# Fitting a helical minibinder to the loops of CobE

A binding site made largely of loops poses a mixed chemical problem. Its nonpolar side chains need covering, while its exposed backbone needs hydrogen-bond partners to replace any water displaced. The CobE protein of *Hyphomicrobium* presented such a site to a 63-residue minibinder.

Target sequence: MLVCGIGCRRGTATEDIEAAICLARNAFIRTEDIAVIATETSKANEPGICETAHRLGVTLVSFTTDEFQSVASRILTVSPAALKHKSTPSVAEAAALLAGGANARLLGPRVFNATTTCAFAVVDGDLR

Starting binder: MTFEELEELFDRAMAEGTREALLEFIQAMHAFFDENQDSLDDAQYERIMEMNPEAHSRYAANQ

Structure prediction before any mutation:
Amino acid sequence: MLVCGIGCRRGTATEDIEAAICLARNAFIRTEDIAVIATETSKANEPGICETAHRLGVTLVSFTTDEFQSVASRILTVSPAALKHKSTPSVAEAAALLAGGANARLLGPRVFNATTTCAFAVVDGDLR
Amino acid sequence: MTFEELEELFDRAMAEGTREALLEFIQAMHAFFDENQDSLDDAQYERIMEMNPEAHSRYAANQ
């Protein structure tokens, strides 16, 4: 199961989000269907993310910044400012881990373009 | 760190090829982009967008 975590600026266009997903697919060599898109609650109504989920035919799920703290030890990248001020962890990595659950693994650190970050997590085996 | 220092770190990480070295570069690339995004010229941005997928792909291919 491939889980896609997205962080973006407000008003980011659908094509910029799709471009970030393509960067991640190319970097991690993953072409299978994305099972879910995950982001933070403040971005759950962003038209670009919603349209991306619609085009892919997948559910969009969102998590609060408090929930991101529960996976903070499992993320791979943080900004120096976030470390210094104990601010929010990487949205893309944290959201992917939360949506994938306790058995999820990041494929690697988040990729980025000018507006969007994207991370992939995988869940091995059956969830039943 | 300067843009040239970032490029040197990329070259070293790619030559070393370990996940640890590549993660160090990727973290530095994120930090550099966050700090300098408003001052990048087009050539620097294009170079970062070349290094970005190469480092991630090398990371993913590694054991």
């Amino acid at each position: 199961m491939l889980v896609c975590g997205i962080g973006c600026r407000r008003g980011t266009a659908t094509e910029d989000i799709e471009a970030a997903i393509c960067l991640a697919r190319n970097a991690f060599i993953r072409t299978e269907d994305i099972a879910v898109i995950a982001t933070e609650t403040s971005k759950a109504n962003e038209p670009g993310i919603c349209e991306t989920a619609h085009r892919l035919g997948v559910t969009l799920v969102s998590f609060t910044t408090d929930e991101f703290q529960s996976v903070a030890s499992r993320i791979l990248t943080v900004s120096p400012a976030a470390l210094k001020h104990k601010s929010t962890p990487s949205v893309a990595e944290a959201a992917a881990l939360l949506a994938g659950g306790a058995n999820a693994r990041l494929l690697g650190p988040r990729v980025f373009n000018a507006t969007t970050t994207c991370a992939f997590a995988v869940v091995d085996g059956d969830l039943r | 760190m300067t843009f040239e220092e970032l490029e040197e770190l990329f070259d070293r990480a790619m030559a070393e090829g370990t996940r640890e070295a590549l993660l160090e570069f990727i973290q530095a690339m994120h930090a550099f982009f966050d700090e300098n995004q408003d001052s990048l010229d087009d050539a620097q941005y294009e170079r970062i967008m070349e290094m970005n997928p190469e480092a991630h792909s090398r990371y993913a291919a590694n054991q």

All structures and binding effects described here were computed, not measured.

The binder initially laid its second and third helices against the target loop from Gly108 to Ala114, with flanking contacts near target Ala27 and Leu76. Each round tested swaps against the parent sequence, the best design up to that point.

## Round 1: Phe33 to Trp

This swap was predicted to be a neutral change. Either ring, projecting from the binder's second helix, rested on target Phe112 and Ala114. The larger indole found no new partner, and the parent sequence was kept.

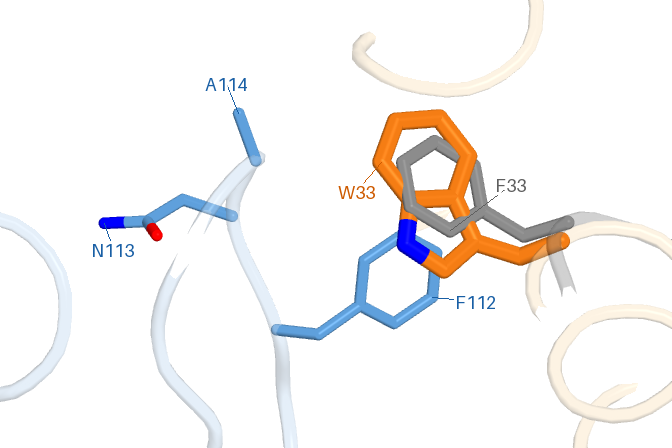
Binder Phe33 to Trp beside target Phe112, Asn113 and Ala114, with the old side chain gray, the new one orange and target residues blue. Dashes in these pictures mark polar contacts in a single prediction; a bond that most other predictions lack is treated as absent in the text.

## Round 2: Pro53 to Leu

With this swap, the target was expected to be held more tightly. Proline in the third helix had only grazed target Ala27, whereas leucine lay against target Leu23, Asn26 and Ala27. Binder His30 also gained a hydrogen bond to target Arg110. Leucine's reach and better fit to helical geometry plausibly both helped, and it was carried forward.

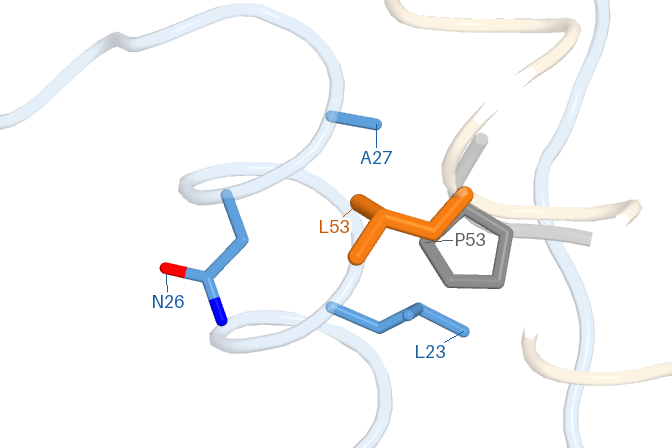
Binder Pro53 to Leu beside target Leu23, Asn26 and Ala27.

## Round 3: Arg19 to Lys, Phe33 to Val, Tyr59 to Glu

Together these swaps were computed to be strongly affinity-reducing. No reliable bound arrangement emerged, so new contacts could not be read. Binder Phe33 had covered target Phe112 through Ala114, and binder Tyr59 target Gly108 and Pro109, while binder Arg19 had no lasting partner. Losing two rings may have removed too much packing. The set was discarded.

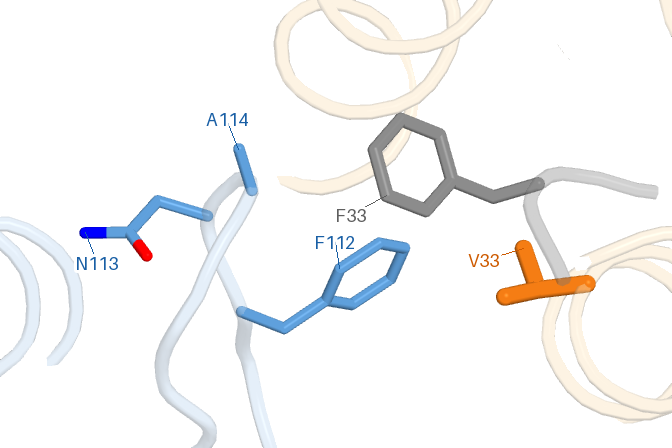
Binder Phe33 to Val with target Phe112, Asn113 and Ala114.

## Round 4: His30 to Asn

The prediction for this swap was a worse binder. In the second helix, asparagine kept histidine's contacts with target Thr77 and Phe112 and one hydrogen bond to target Arg110, but lost the packing against that arginine and the bond to its backbone. A new salt bridge from binder Asp34 to the same arginine apparently did not compensate, and the parent sequence stood.

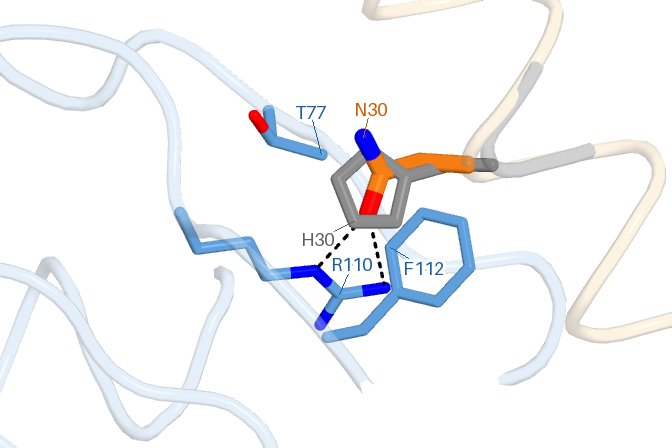
Binder His30 to Asn among target Thr77, Arg110 and Phe112.

## Round 5: His30 to Asn, Asn52 to Gln, Ser57 to Phe

With these swaps, the modelled hold on the target was far tighter. In the third helix, binder Gln52 preserved the hydrogen bond to the backbone of target Phe112 and, being one methylene longer, also reached target Val111. Binder Phe57 settled against target Ile29, where serine had merely brushed target Asn26 and Ala27.

Since binder Asn30 had been unfavorable alone, the gain probably came from the other swaps or from their combination with it. All three entered the parent sequence.

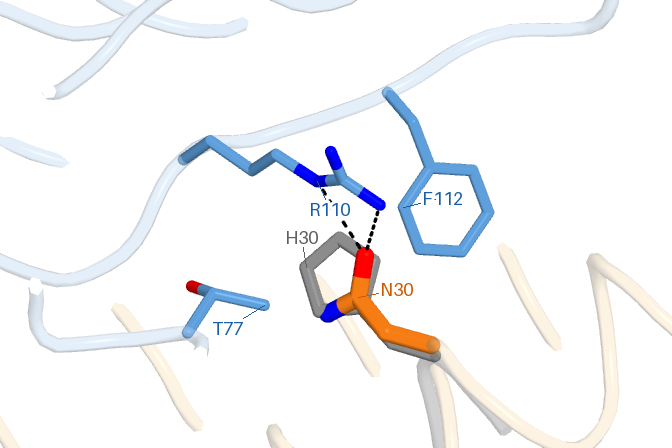
Binder His30 to Asn, one of this round's swaps, with target Thr77, Arg110 and Phe112.

## Round 6: Gln27 to Ile, Tyr45 to Leu, Tyr59 to Gln

This set was predicted to reduce affinity sharply. Binder Gln27 and Tyr45 had hydrogen-bonded to the target backbone at Leu76 and Ala114, respectively, which their hydrocarbon replacements could not do. Binder Gln59 lost the tyrosine's contact with target Gly108 and Pro109. The cost could not be divided among these losses, and no swap was kept.

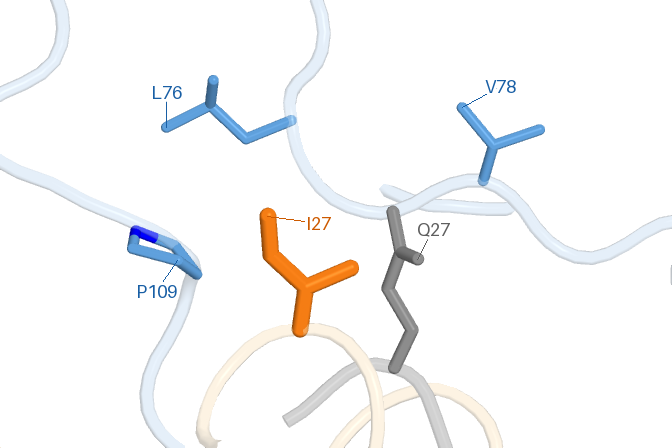
Binder Gln27 to Ile near target Leu76, Val78 and Pro109.

## Round 7: His56 to Ser

This swap gave a binder predicted to be about as good as its parent. Histidine in the third helix had touched target Ala27, Phe28, Pro109 and Val111, while serine reached only Phe28. Binder Tyr59 picked up target Leu76, but other interactions, including the salt bridge, disappeared. The contacts did not explain why so little changed. Histidine stayed.

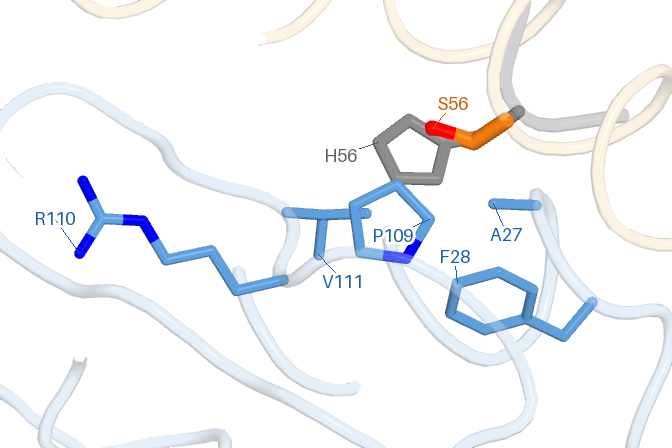
Binder His56 to Ser among target Ala27, Phe28, Pro109 and Val111.

## Round 8: Gln27 to Trp

Had this swap been adopted, the expected hold on the target would have been weaker. Tryptophan retained the bond to the backbone of target Leu76 and added contact with target Thr77. However, binder Asp34 lost its salt bridge and binder Met49 left target Asn113, suggesting that the bulky ring disturbed the fit elsewhere.

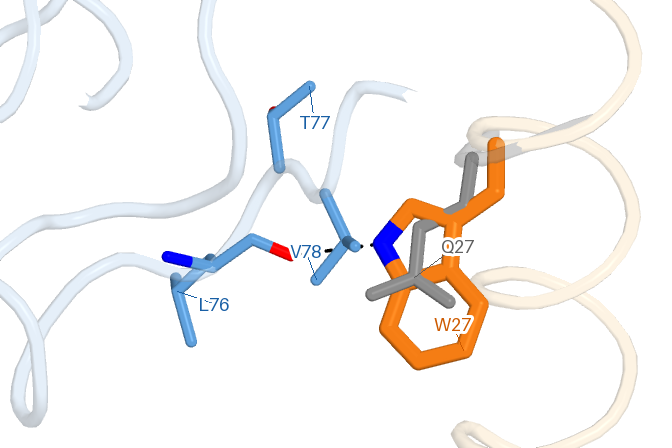
Binder Gln27 to Trp beside target Leu76, Thr77 and Val78.

## Round 9: Gln52 to Asn

This reversal was computed to be strongly affinity-reducing. Asparagine still bonded to the backbone of target Phe112 but fell short of target Val111, and binder Met49 lost target Asn113. By isolating one swap from round 5, the comparison showed that glutamine mattered in this sequence, probably through its extra reach. Glutamine was retained.

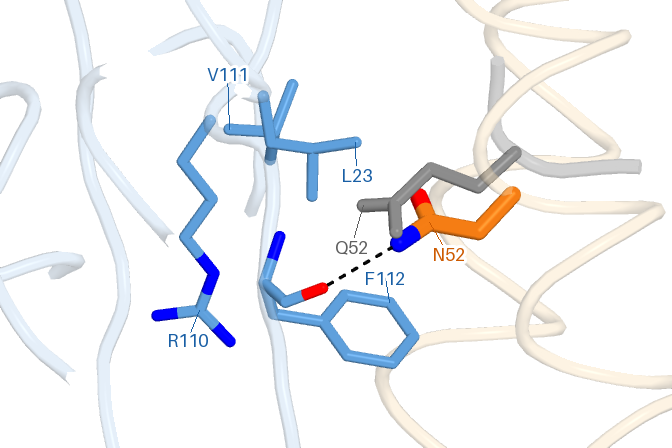
Binder Gln52 to Asn near target Val111 and Phe112.

## Round 10: Gln63 to Trp

A worse binder was the predicted result of this swap. Neither side chain at the binder's C-terminus made lasting contact with the target, so the interface offered no explanation. The parent sequence was unchanged.

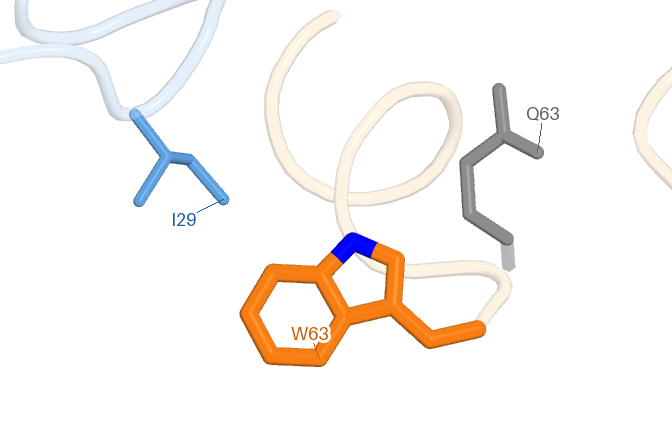
Binder Gln63 to Trp with target Ile29, the old binder overlaid on the new pose.

## Round 11: Leu23 to Phe

With this swap in the binder, the target was predicted to be held more tightly. Leucine in the second helix by then touched only target Pro109, whereas phenylalanine spanned target Leu76 and Pro109. Bridging nonpolar groups on two loops apparently outweighed the withdrawal of binder Tyr59 from target Gly108 and Pro109. The swap was carried forward.

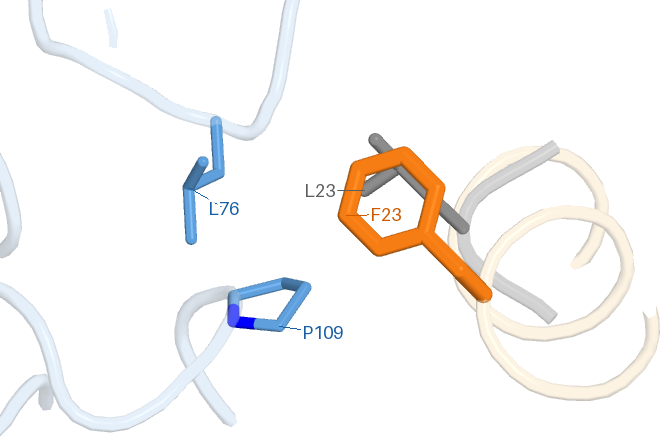
Binder Leu23 to Phe beside target Leu76 and Pro109.

## Round 12: Ile26 to Phe, Asn30 to His, His56 to Tyr

Modelled affinity fell steeply with this combination. Binder Phe26 touched target Pro109 as isoleucine had, binder His30 regained packing against target Arg110, and binder Tyr56 added bonds to the target backbone at Pro109 and Arg110. Yet binder Ala60 parted from target Phe28 and Ile29. Three enlargements may have crowded the interface, and all were dropped.

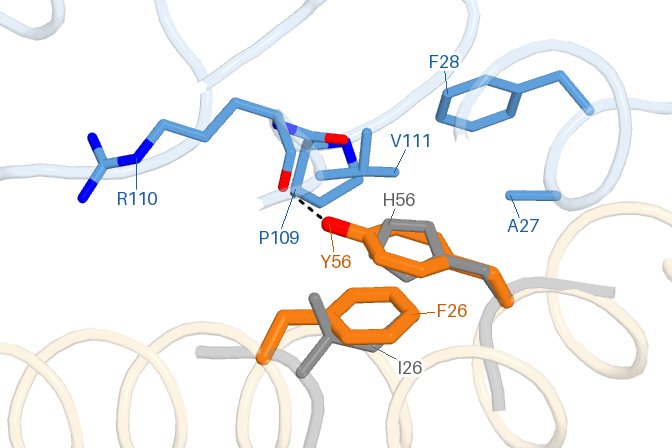
Binder His56 to Tyr and Ile26 to Phe with target Ala27, Phe28 and Pro109 through Val111.

## Round 13: His56 to Trp

This swap was predicted to make a much worse binder. Tryptophan met the same target residues as histidine, but binder Leu53 lost target Asn26 and Ala27, and binder Gln37 lost its hydrogen bond to target Arg9. The indole may have pushed neighboring surfaces apart, and it was not kept.

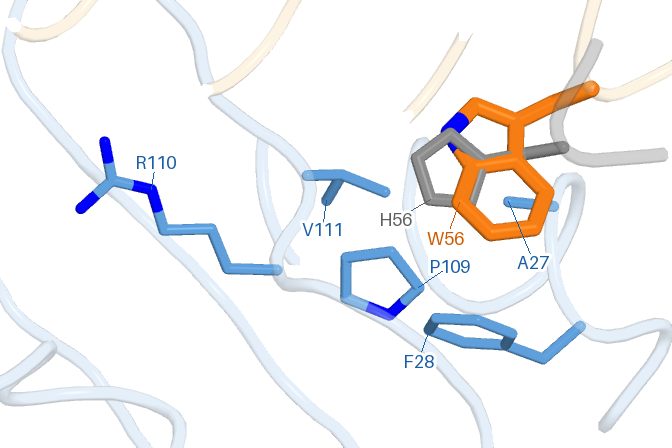
Binder His56 to Trp among target Ala27, Phe28, Pro109 and Val111.

## Round 14: His56 to Tyr

Had this swap been adopted alone, the computed hold would have been far weaker. Tyrosine preserved histidine's packing and added bonds to the backbone of target Pro109 and Arg110, so the contacts did not account for the decline. With serine tolerated and both larger rings penalized, a size limit was the likeliest inference.

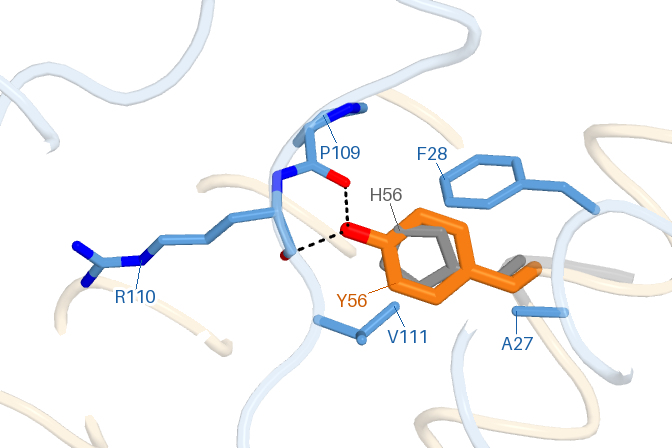
Binder His56 to Tyr with target Ala27, Phe28 and Pro109 through Val111.

## Round 15: Phe25 to Tyr, Gln27 to Asn, Gln52 to Met

These swaps were jointly predicted to be affinity-reducing. Binder position 25 stayed clear of the target, and binder Asn27 bonded to the target backbone at Val78 as well as Leu76. Binder Met52 touched target Leu23, Val111 and Phe112 but gave up glutamine's backbone hydrogen bond, a plausible though unisolated cause. The parent sequence stood.

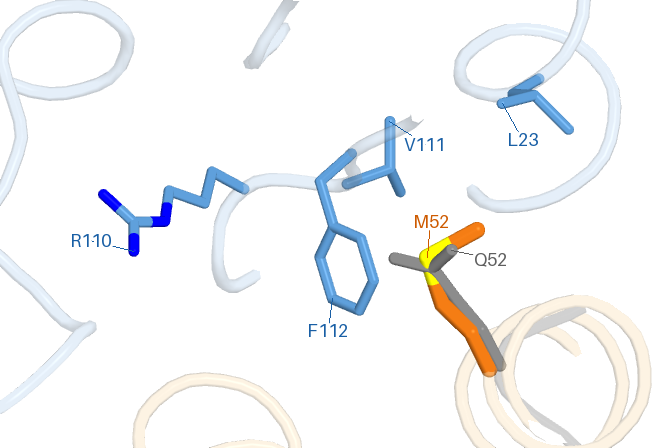
Binder Gln52 to Met near target Leu23, Val111 and Phe112.

## Round 16: Ala31 to Gly

In the model, this swap was a neutral change. Alanine in the second helix had only skimmed target Pro80, and glycine made no lasting contact. The methyl group seemed to contribute little, and the parent sequence was left as it was.

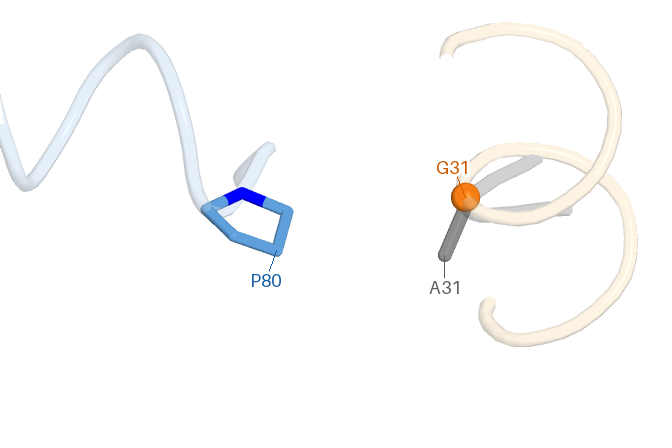
Binder Ala31 to Gly near target Pro80.

## Round 17: Gln52 to Ile

With this swap, the target was expected to be held much more weakly. Isoleucine still touched target Phe112 but lost both the bond to its backbone and the contact with target Val111. Binder Met49 again left target Asn113. A short, branched hydrocarbon apparently supplied neither the reach nor the polarity of glutamine, which stayed.

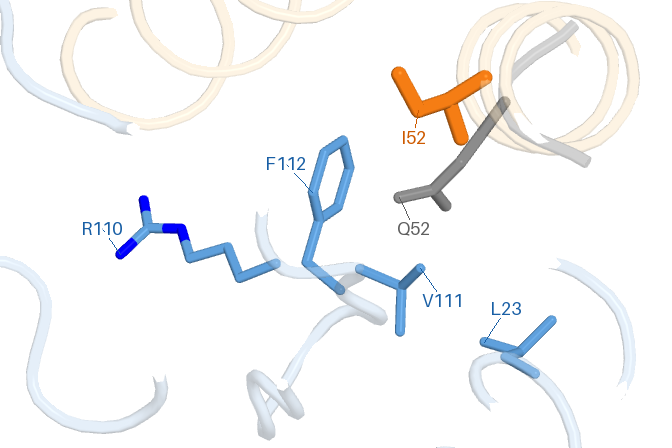
Binder Gln52 to Ile near target Val111 and Phe112.

## Round 18: Asn30 to Trp, Met49 to Phe, Phe57 to Leu

This set was computed to cut affinity severely. Binder Trp30 lay against target Arg110 without asparagine's hydrogen bond, and binder Asp34 lost its salt bridge. Binder Phe49 traded target Phe112 for target Leu23. Binder Leu57 still met target Ile29, but binder Ala60 lost its contacts. Disrupted polar pairing may have contributed, though no single swap could be blamed. None was kept.

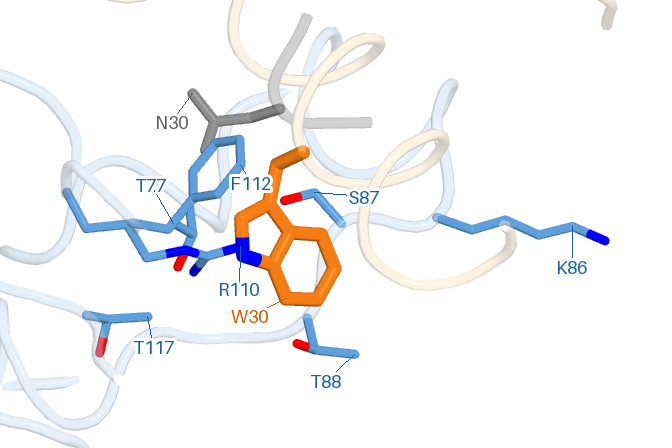
Binder Asn30 to Trp with target residues including Thr77, Arg110 and Phe112.

## The resulting design

The best design was the parent sequence established in round 11, predicted to bind far better than the start. It carried Leu23 to Phe, His30 to Asn, Asn52 to Gln, Pro53 to Leu and Ser57 to Phe.

Final binder: MTFEELEELFDRAMAEGTREALFEFIQAMNAFFDENQDSLDDAQYERIMEMQLEAHFRYAANQ

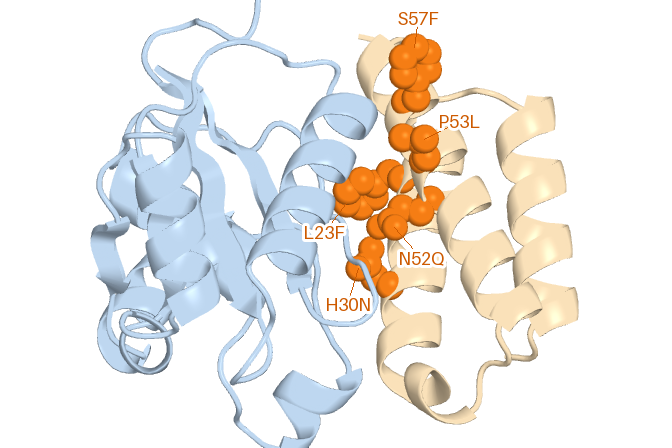
The final complex, with the target pale blue, the binder pale orange and side chains that differ from the start as orange spheres.

## What CobE asked of a binder

The predictions favored nonpolar packing combined with hydrogen bonds to loop backbone. Binder Gln52 did both, reaching target Val111 while bonding to target Phe112, and neither asparagine nor isoleucine could replace it. Larger hydrophobic groups were favored where they found more surface: binder Phe23 across target Leu76 and Pro109, and binder Leu53 against the target helix bearing Ala27. Binder Phe57 on target Ile29 fitted this pattern but was never tested alone.

In the final model, binder Met29, Phe33, Ile48 and Met49 gathered around target Phe112. Binder Gln27, Gln37 and Tyr45 supplied polar groups to the target backbone, while binder Asn30 and Asp34 paired with target Arg110.

The predictions disfavored rings larger than histidine at binder position 56, tryptophan at binder positions 27 and 63, and combined swaps that stripped away several aromatic or hydrogen-bonding contacts. An added contact was not enough by itself, and the favored side chains appeared to match both the space and the polarity of their part of the site.